Scientist: The target is a Bro-N domain-containing protein from Bacillales: MAAEQRLSQVLTKKLGYYVPISEIGYETIWFMKDEVDNKLIPPQIIEHLAQPIIANSASFTDADGNYYLVIIIEIGLPEPYEVWLVNDEIVSDFLGDVD

The starting nanobody, numbered sequentially along its chain, is: QVQLVETGGGLVQPGGSLRLSCTASGFTFNDDYDNWVRQAPGKGLEWLSGIKVDTGTTYYADSVKGRFTISRDNAKNTLYLQMNSLQPDDTAVYFCAKLVERERPGFGIPYYYAYWGQGTQVTVSS

Colleague: Every structure and outcome we discuss is computed rather than measured.

Scientist: What happens with phenylalanine in place of Leu99 and glycine in place of Pro105, both in the binder's CDR3?

Colleague: The modelled interface improves, and this mutant becomes the incumbent, the design that subsequent mutations build on. Leu99 rests against the target's Trp30, while phenylalanine also reaches Met32 and Pro52, although the binder's Ala97 loses touch with Trp30. Pro105 has no steady contact, and glycine just grazes the target's Asp88. The larger ring plausibly fills a hydrophobic patch better, but the two mutations' effects aren't separated.

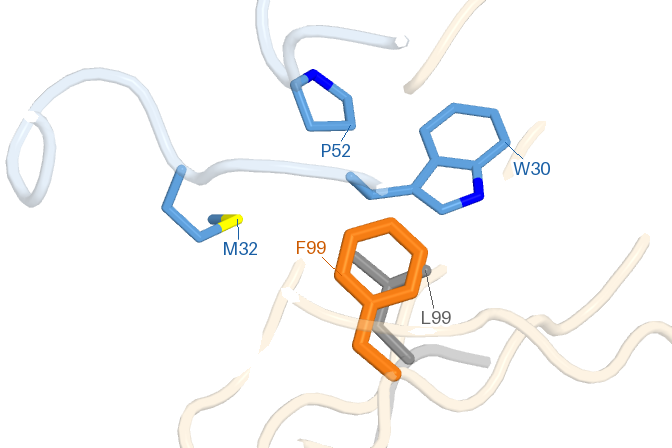
Phenylalanine in place of Leu99, with the old side chain gray, the new one orange, and the target's Trp30, Met32 and Pro52 blue. Throughout, dashed lines are the polar contacts of just the one model drawn; the text goes by what most predictions agree on, which may be fewer bonds.

Scientist: How about leucine in place of Tyr33 in CDR1, with histidine in place of Gly105?

Colleague: The modelled interface deteriorates, so the incumbent stays. Tyr33 lies against the target's Met32 and Glu35 and hydrogen-bonds to the latter. Leucine, which has no polar group, keeps only Met32. Histidine trades a glancing contact with the target's Asp88 for packing against Tyr67. The lost hydrogen bond may matter, though either mutation could be responsible.

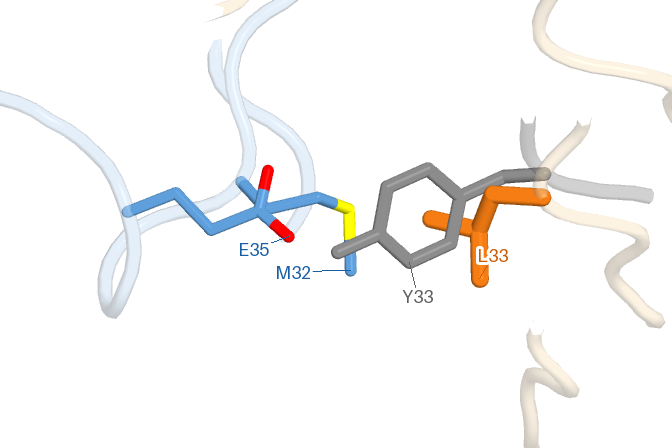
Leucine in place of Tyr33, beside the target's Met32 and Glu35.

Scientist: And aspartate in place of Gly108, in CDR3?

Colleague: The modelled interface is essentially unchanged, and the mutation isn't kept. Neither residue makes steady contact with the target. The neighbouring binder residue, Phe107, loses its packing against the target's Leu40, Leu69 and Ile71, apparently at little cost.

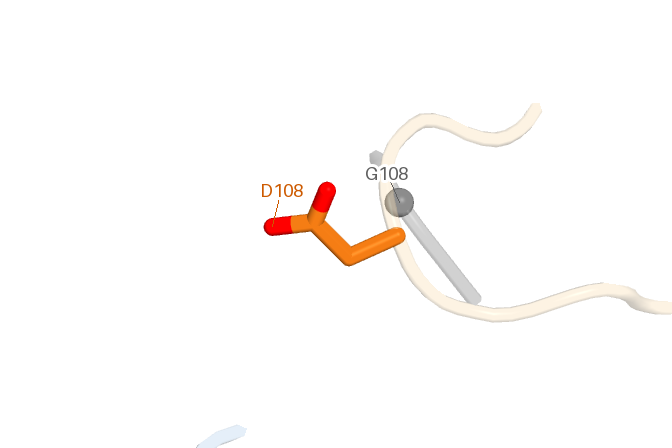
Aspartate in place of Gly108, with no target residue near enough to draw.

Scientist: What about leucine in place of Tyr111 and isoleucine in place of Tyr112, further along CDR3?

Colleague: The modelled interface deteriorates sharply. In the incumbent, Tyr111 sits against the target's Ile29 and Phe31. Tyr112 packs against the target's Trp30 on the same strand, forms a backbone-to-backbone hydrogen bond with it, and also hydrogen-bonds to Glu35 in a nearby helix. The mutant can't be placed reliably, so its contacts are unknown, but at least one tyrosine seems important.

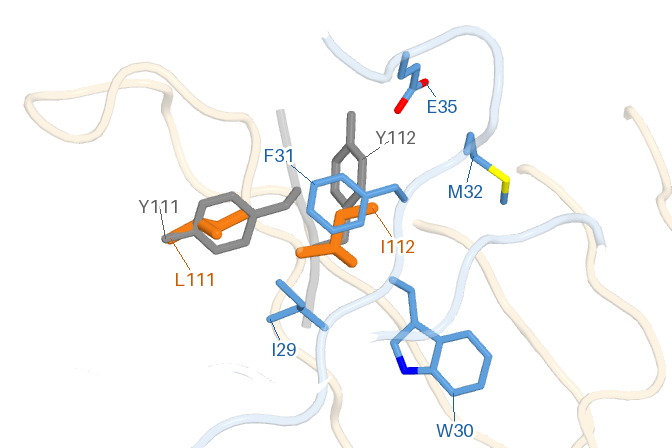
Leucine in place of Tyr111 and isoleucine in place of Tyr112, with the target's Ile29, Trp30, Phe31, Met32 and Glu35.

Scientist: Suppose there is lysine in place of Tyr59 in CDR2, and phenylalanine in place of Tyr112?

Colleague: That mutant's modelled interface deteriorates greatly. Lysine turns a faint contact with the target's Asp34 into a salt bridge. Phenylalanine keeps the backbone bond and packing with the target's Trp30 and adds Met32, but lacks the hydroxyl for bonding to Glu35. Elsewhere, binder Arg104 gains target Tyr67, while binder Phe107 loses target Leu69 and Ile71, and binder Pro110 loses Glu35. The missing hydroxyl is a suspect, though it isn't isolated here.

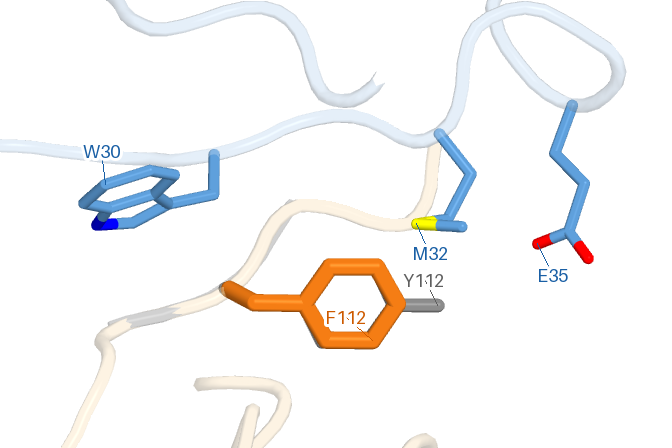
Phenylalanine in place of Tyr112, near the target's Trp30, Met32 and Glu35.

Scientist: What does lysine in place of Phe107 do, together with isoleucine in place of Tyr112?

Colleague: The modelled interface deteriorates severely, and no dependable binding arrangement emerges. The incumbent's Phe107 touches the target's Phe31, Leu40, Leu69, Ile71, Leu85 and Asp88. That mostly hydrophobic surface may be unwelcoming to a charge, but replacing Tyr112, with its ring on the target's Trp30 and bond to Glu35, could be explanation enough.

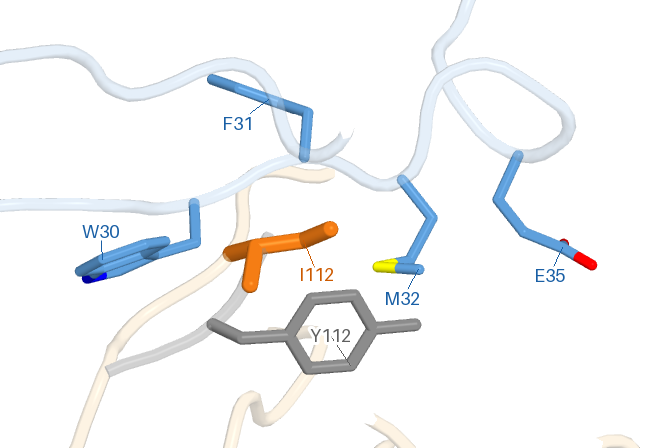
Isoleucine in place of Tyr112, with the target's Trp30, Phe31, Met32 and Glu35.

Scientist: And serine in place of Phe99, by itself?

Colleague: The modelled interface deteriorates drastically. Phenylalanine spans the target's Trp30, Met32 and Pro52, whereas the serine mutant has no trustworthy placement. This single mutation shows that position 99 matters to the prediction, probably because a small polar side chain can't cover that nonpolar patch.

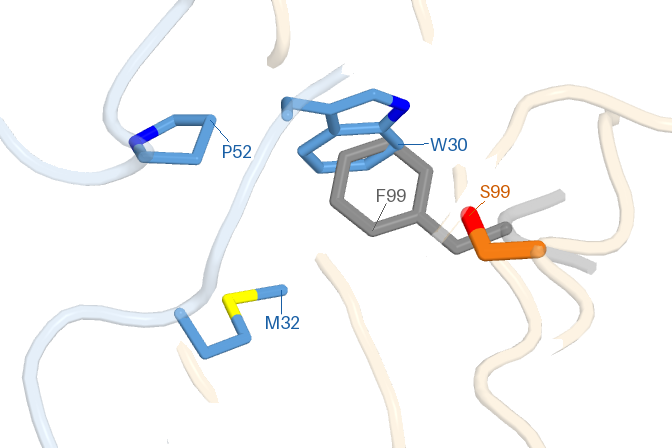
Serine in place of Phe99, facing the target's Trp30, Met32 and Pro52.

Scientist: How does serine in place of Tyr112 fare?

Colleague: Here too the modelled interface deteriorates greatly, leaving the binder's position uncertain. Serine has a hydroxyl, but presumably it is too short to reach the target's Glu35 as tyrosine does, and it offers Trp30 little surface. A hydroxyl alone seems insufficient.

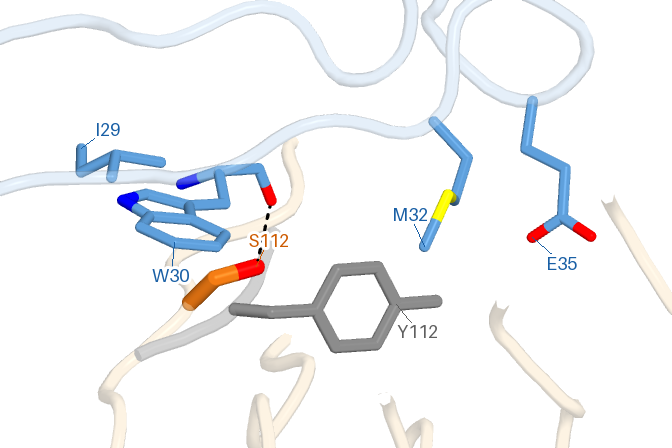
Serine in place of Tyr112, with the target's Ile29, Trp30, Met32 and Glu35.

Scientist: What of arginine in place of Tyr33, plus phenylalanine in place of Tyr112?

Colleague: The modelled interface deteriorates by a wide margin. Arg33 gives up packing against the target's Met32 and forms a salt bridge with Glu35, as does the binder's Lys52. Phe112 retains target Trp30 and adds Met32, but loses the Glu35 hydrogen bond. Binder Arg104 gains target Tyr67, and binder Phe107 sheds target Leu69 and Ile71. Positive charges around Glu35 apparently don't make up for the tyrosines, which combine packing with hydrogen bonding.

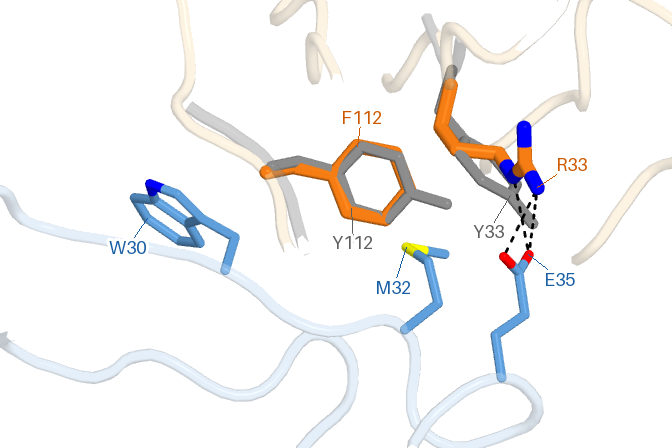
Arginine in place of Tyr33 and phenylalanine in place of Tyr112, around the target's Trp30, Met32 and Glu35.

Scientist: Take threonine in place of Phe99 and leucine in place of Ile109, both in CDR3. What follows?

Colleague: The modelled interface deteriorates steeply, with no reliable pose to inspect. Threonine removes the ring covering the target's Trp30, Met32 and Pro52, much as serine does. Leucine changes the branching of a side chain that meets the target's Phe31, Asp37 and Leu40. Losing the ring could suffice, so leucine's share is unclear.

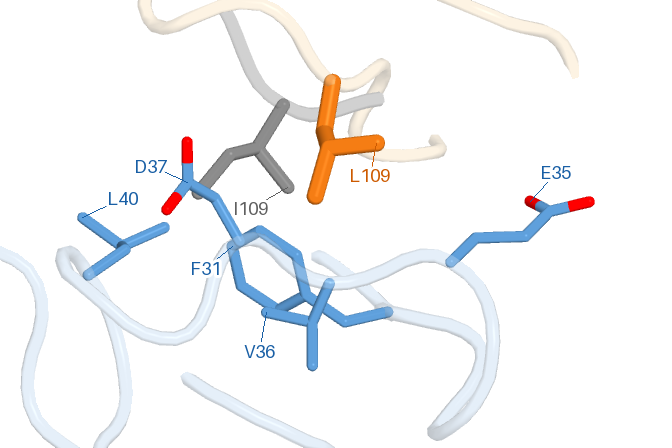
Leucine in place of Ile109, among the target's Phe31, Glu35, Val36, Asp37 and Leu40.

Scientist: And lysine in place of Gly106, in the same loop?

Colleague: The modelled interface holds about level, and the incumbent stays. Glycine only brushes the target's Asp88, while lysine lies against Tyr67 and hydrogen-bonds to it. The contacts don't explain why this brings no gain.

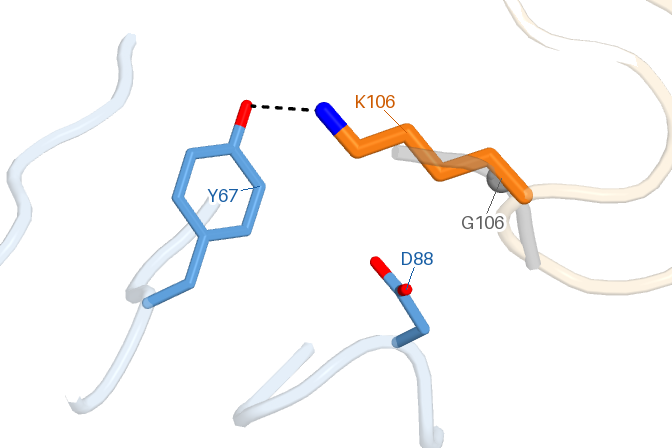
Lysine in place of Gly106, near the target's Tyr67 and Asp88.

Scientist: What happens with leucine in place of Phe107 and phenylalanine in place of Tyr112?

Colleague: The modelled interface deteriorates heavily, and the mutant has no convincing placement. Leucine is still hydrophobic, like the target patch around Phe31 and Leu69 that Phe107 touches, while Phe112 can't supply tyrosine's bond to the target's Glu35. Both mutations look conservative, and their costs can't be told apart.

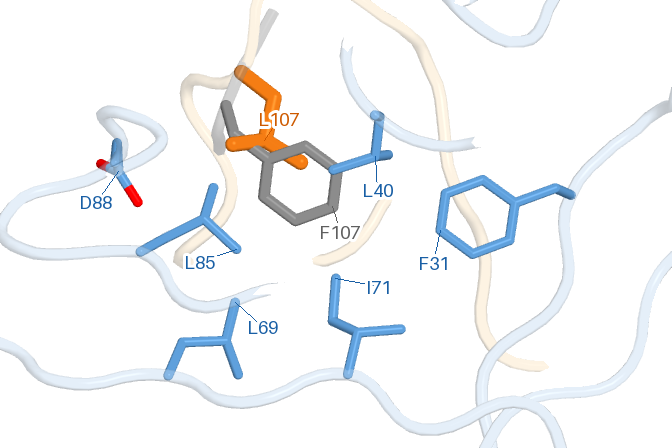
Leucine in place of Phe107, with the target's Phe31, Leu40, Leu69, Ile71, Leu85 and Asp88.

Scientist: And leucine in place of Ile109, paired with phenylalanine in place of Tyr112?

Colleague: Again the modelled interface deteriorates sharply, and the pose is too uncertain to read. Packing at the target's Phe31, Asp37 and Leu40 may suffer, but the repeated setbacks with Phe112 point toward the missing bond to Glu35. That is an inference, since each includes a second mutation.

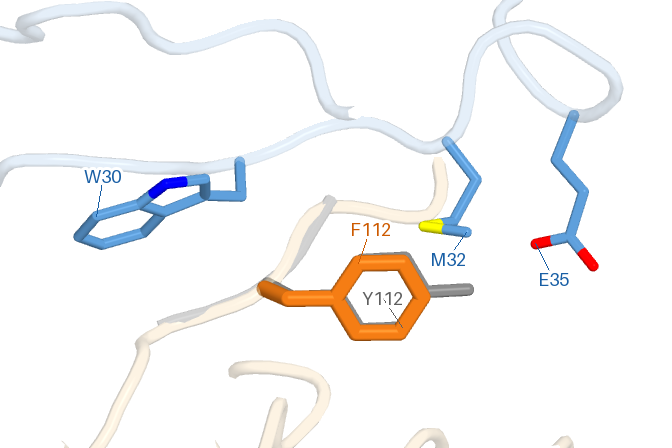
Phenylalanine in place of Tyr112, beside the target's Trp30, Met32 and Glu35.

Scientist: What about histidine in place of Ile109, alone?

Colleague: The modelled interface deteriorates. Histidine keeps the target's loop residues Asp37 and Leu40 but loses Phe31. The binder's Phe107 also parts from target Leu40 and Ile71, and binder Pro110 from target Glu35. A flat, polar ring probably fits here less well than an aliphatic side chain and unsettles its neighbours.

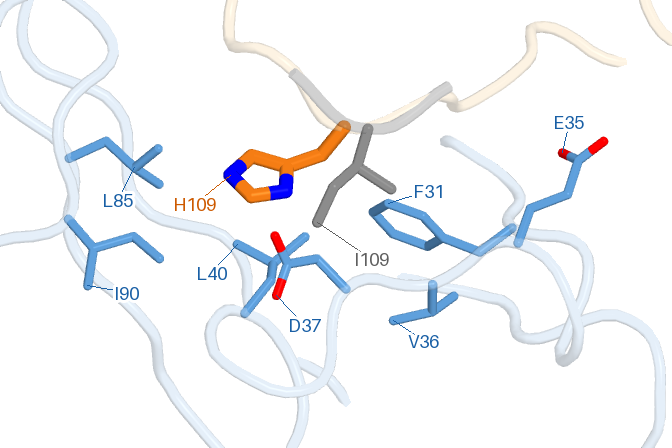
Histidine in place of Ile109, with target residues including Phe31, Val36, Asp37 and Leu40.

Scientist: And leucine in place of Tyr112?

Colleague: The modelled interface deteriorates greatly. Leucine preserves the backbone bond and packing with the target's Trp30 and adds Met32, but loses the Glu35 hydrogen bond. The binder's Lys52, Phe107 and Tyr111 gain polar links to the target's Glu35, Asp88 and Glu27, respectively, while Phe107 loses target Leu40, Ile71 and Leu85. Backbone pairing and hydrophobic bulk seem unable to replace the whole tyrosine.

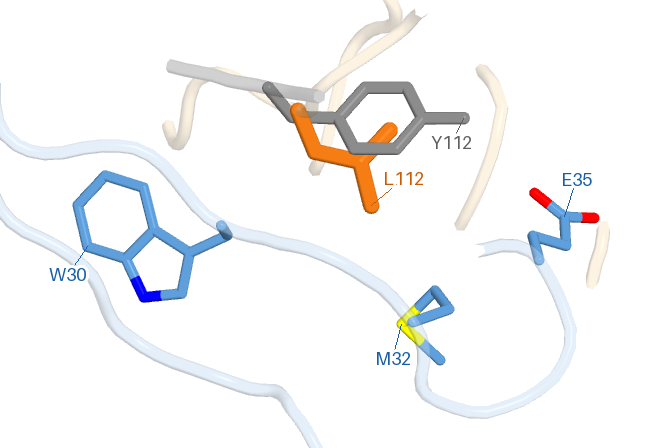
Leucine in place of Tyr112, with the target's Trp30, Met32 and Glu35.

Scientist: How does valine in place of Ile109 do?

Colleague: The modelled interface improves, making this mutant the incumbent. Valine keeps the target's Phe31, Asp37 and Leu40 and adds Val36. It is branched like isoleucine but one carbon smaller, which may let it settle more snugly against the target's loop.

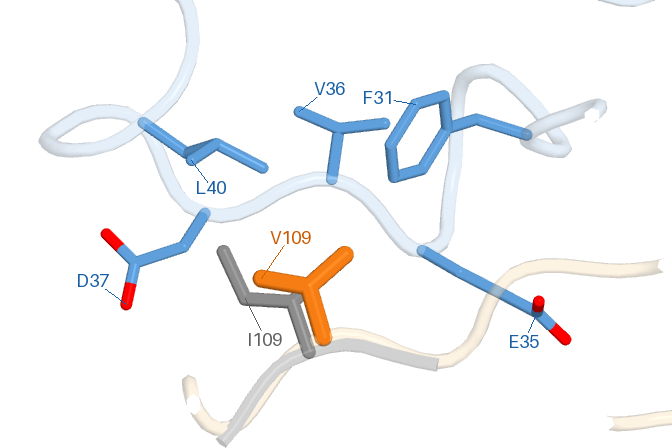
Valine in place of Ile109, among the target's Phe31, Glu35, Val36, Asp37 and Leu40.

Scientist: What about leucine in place of Phe99, with phenylalanine in place of Arg104 in CDR3?

Colleague: Against the new incumbent, the modelled interface deteriorates severely. Leucine keeps the target's Trp30 but loses Met32 and Pro52, although the binder's Asn35 and Ala97 now touch Trp30. Arg104 lies against the target's Tyr67 and forms a salt bridge with Asp88, whereas phenylalanine there finds no steady partner. Both losses plausibly contribute.

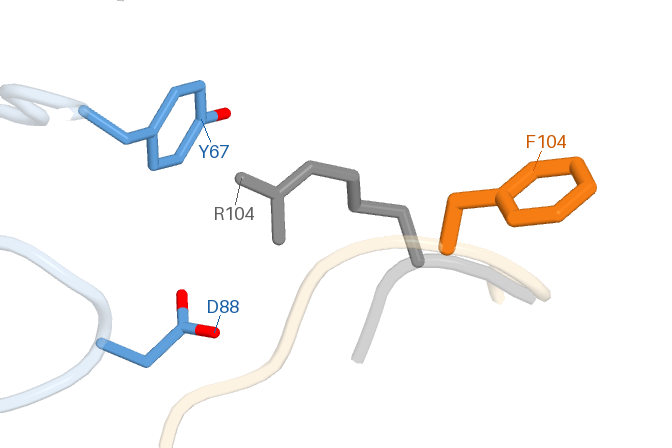
Phenylalanine in place of Arg104, near the target's Tyr67 and Asp88.

Scientist: And glycine in place of Phe107, with arginine in place of Tyr113, also in CDR3?

Colleague: The modelled interface improves, and both mutations enter the incumbent. Tyr113 touches the target's Ile29 and Glu27, hydrogen-bonding to the latter. Arginine gives up Ile29 but packs against Glu27 and forms a salt bridge with it. Glycine abandons Phe107's hydrophobic packing and merely skims the target's Leu85 and Asp88. Binder Tyr59 gains a hydrogen bond to target Asp34, and binder Arg102 gains packing against Glu27. Charge pairing or a more flexible loop may outweigh the lost ring, but neither mutation can take sole credit.

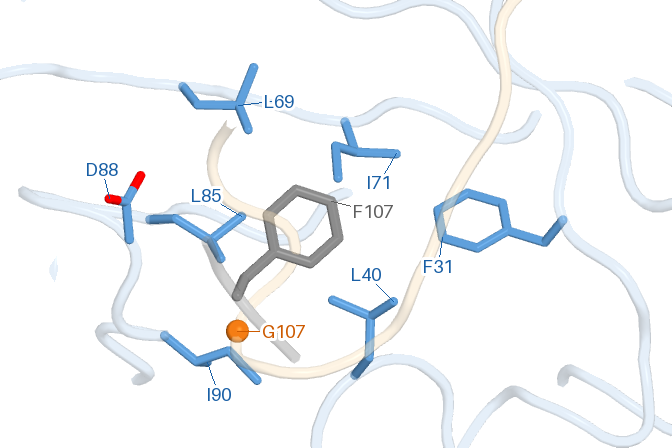
Glycine in place of Phe107, with target residues including Phe31, Leu40, Leu69, Ile71, Leu85 and Asp88.

Scientist: What does aspartate in place of Tyr111 do?

Colleague: The modelled interface deteriorates drastically, so the incumbent stays. Tyrosine covers the target's Ile29 and Phe31, and the mutant can't be positioned with confidence. A short, charged side chain is probably a poor match for that hydrophobic stretch of strand.

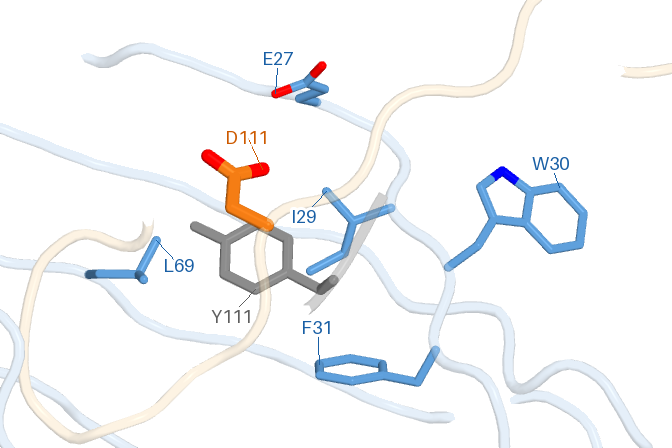
Aspartate in place of Tyr111, laid onto the earlier design's pose, with the target's Glu27, Ile29, Trp30, Phe31 and Leu69.

Scientist: Which design comes out best overall?

Colleague: The incumbent carrying Phe99, Gly105, Gly107, Val109 and Arg113. Its modelled interface improves greatly on the starting one and is predicted with confidence. Its sequence is: QVQLVETGGGLVQPGGSLRLSCTASGFTFNDDYDNWVRQAPGKGLEWLSGIKVDTGTTYYADSVKGRFTISRDNAKNTLYLQMNSLQPDDTAVYFCAKFVERERGGGGVPYYRAYWGQGTQVTVSS

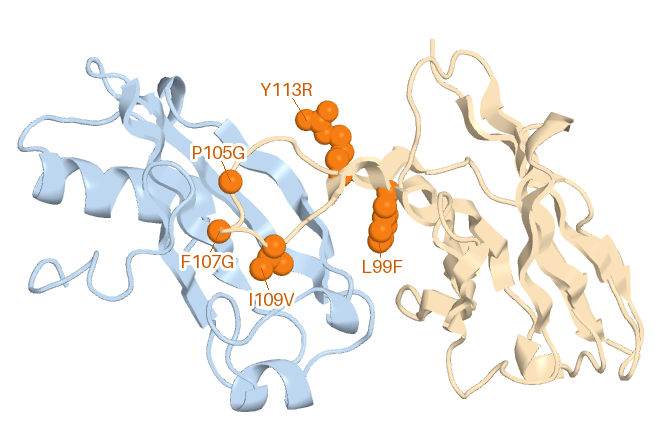
The whole final complex, with the target pale blue, the binder pale orange, and side chains that differ from the start as orange spheres.

Scientist: So what does this target want from a binder?

Colleague: The predictions favor a CDR3 that covers the target's strand from Glu27 to Phe31 and bonds to Glu35. That means tyrosine at binder position 112 for both ring and hydroxyl, phenylalanine at 99 over the target's Trp30, Met32 and Pro52, tyrosine at 111 over its Ile29 and Phe31, and compact, hydrophobic valine at 109. The binder's framework tryptophans, Trp47 and Trp116, add packing, though they go untested.

Around that core, the favored design gives the target's acidic residues partners: binder Tyr33 for Glu35, Tyr59 for Asp34, Arg102 and Arg113 for Glu27, and Arg104 for Asp88. A large side chain at 107 is dispensable, at least alongside Arg113. The predictions disfavor small polar residues at 99, histidine at 109, aspartate at 111 and every tried replacement of Tyr112, even when new salt bridges appear elsewhere.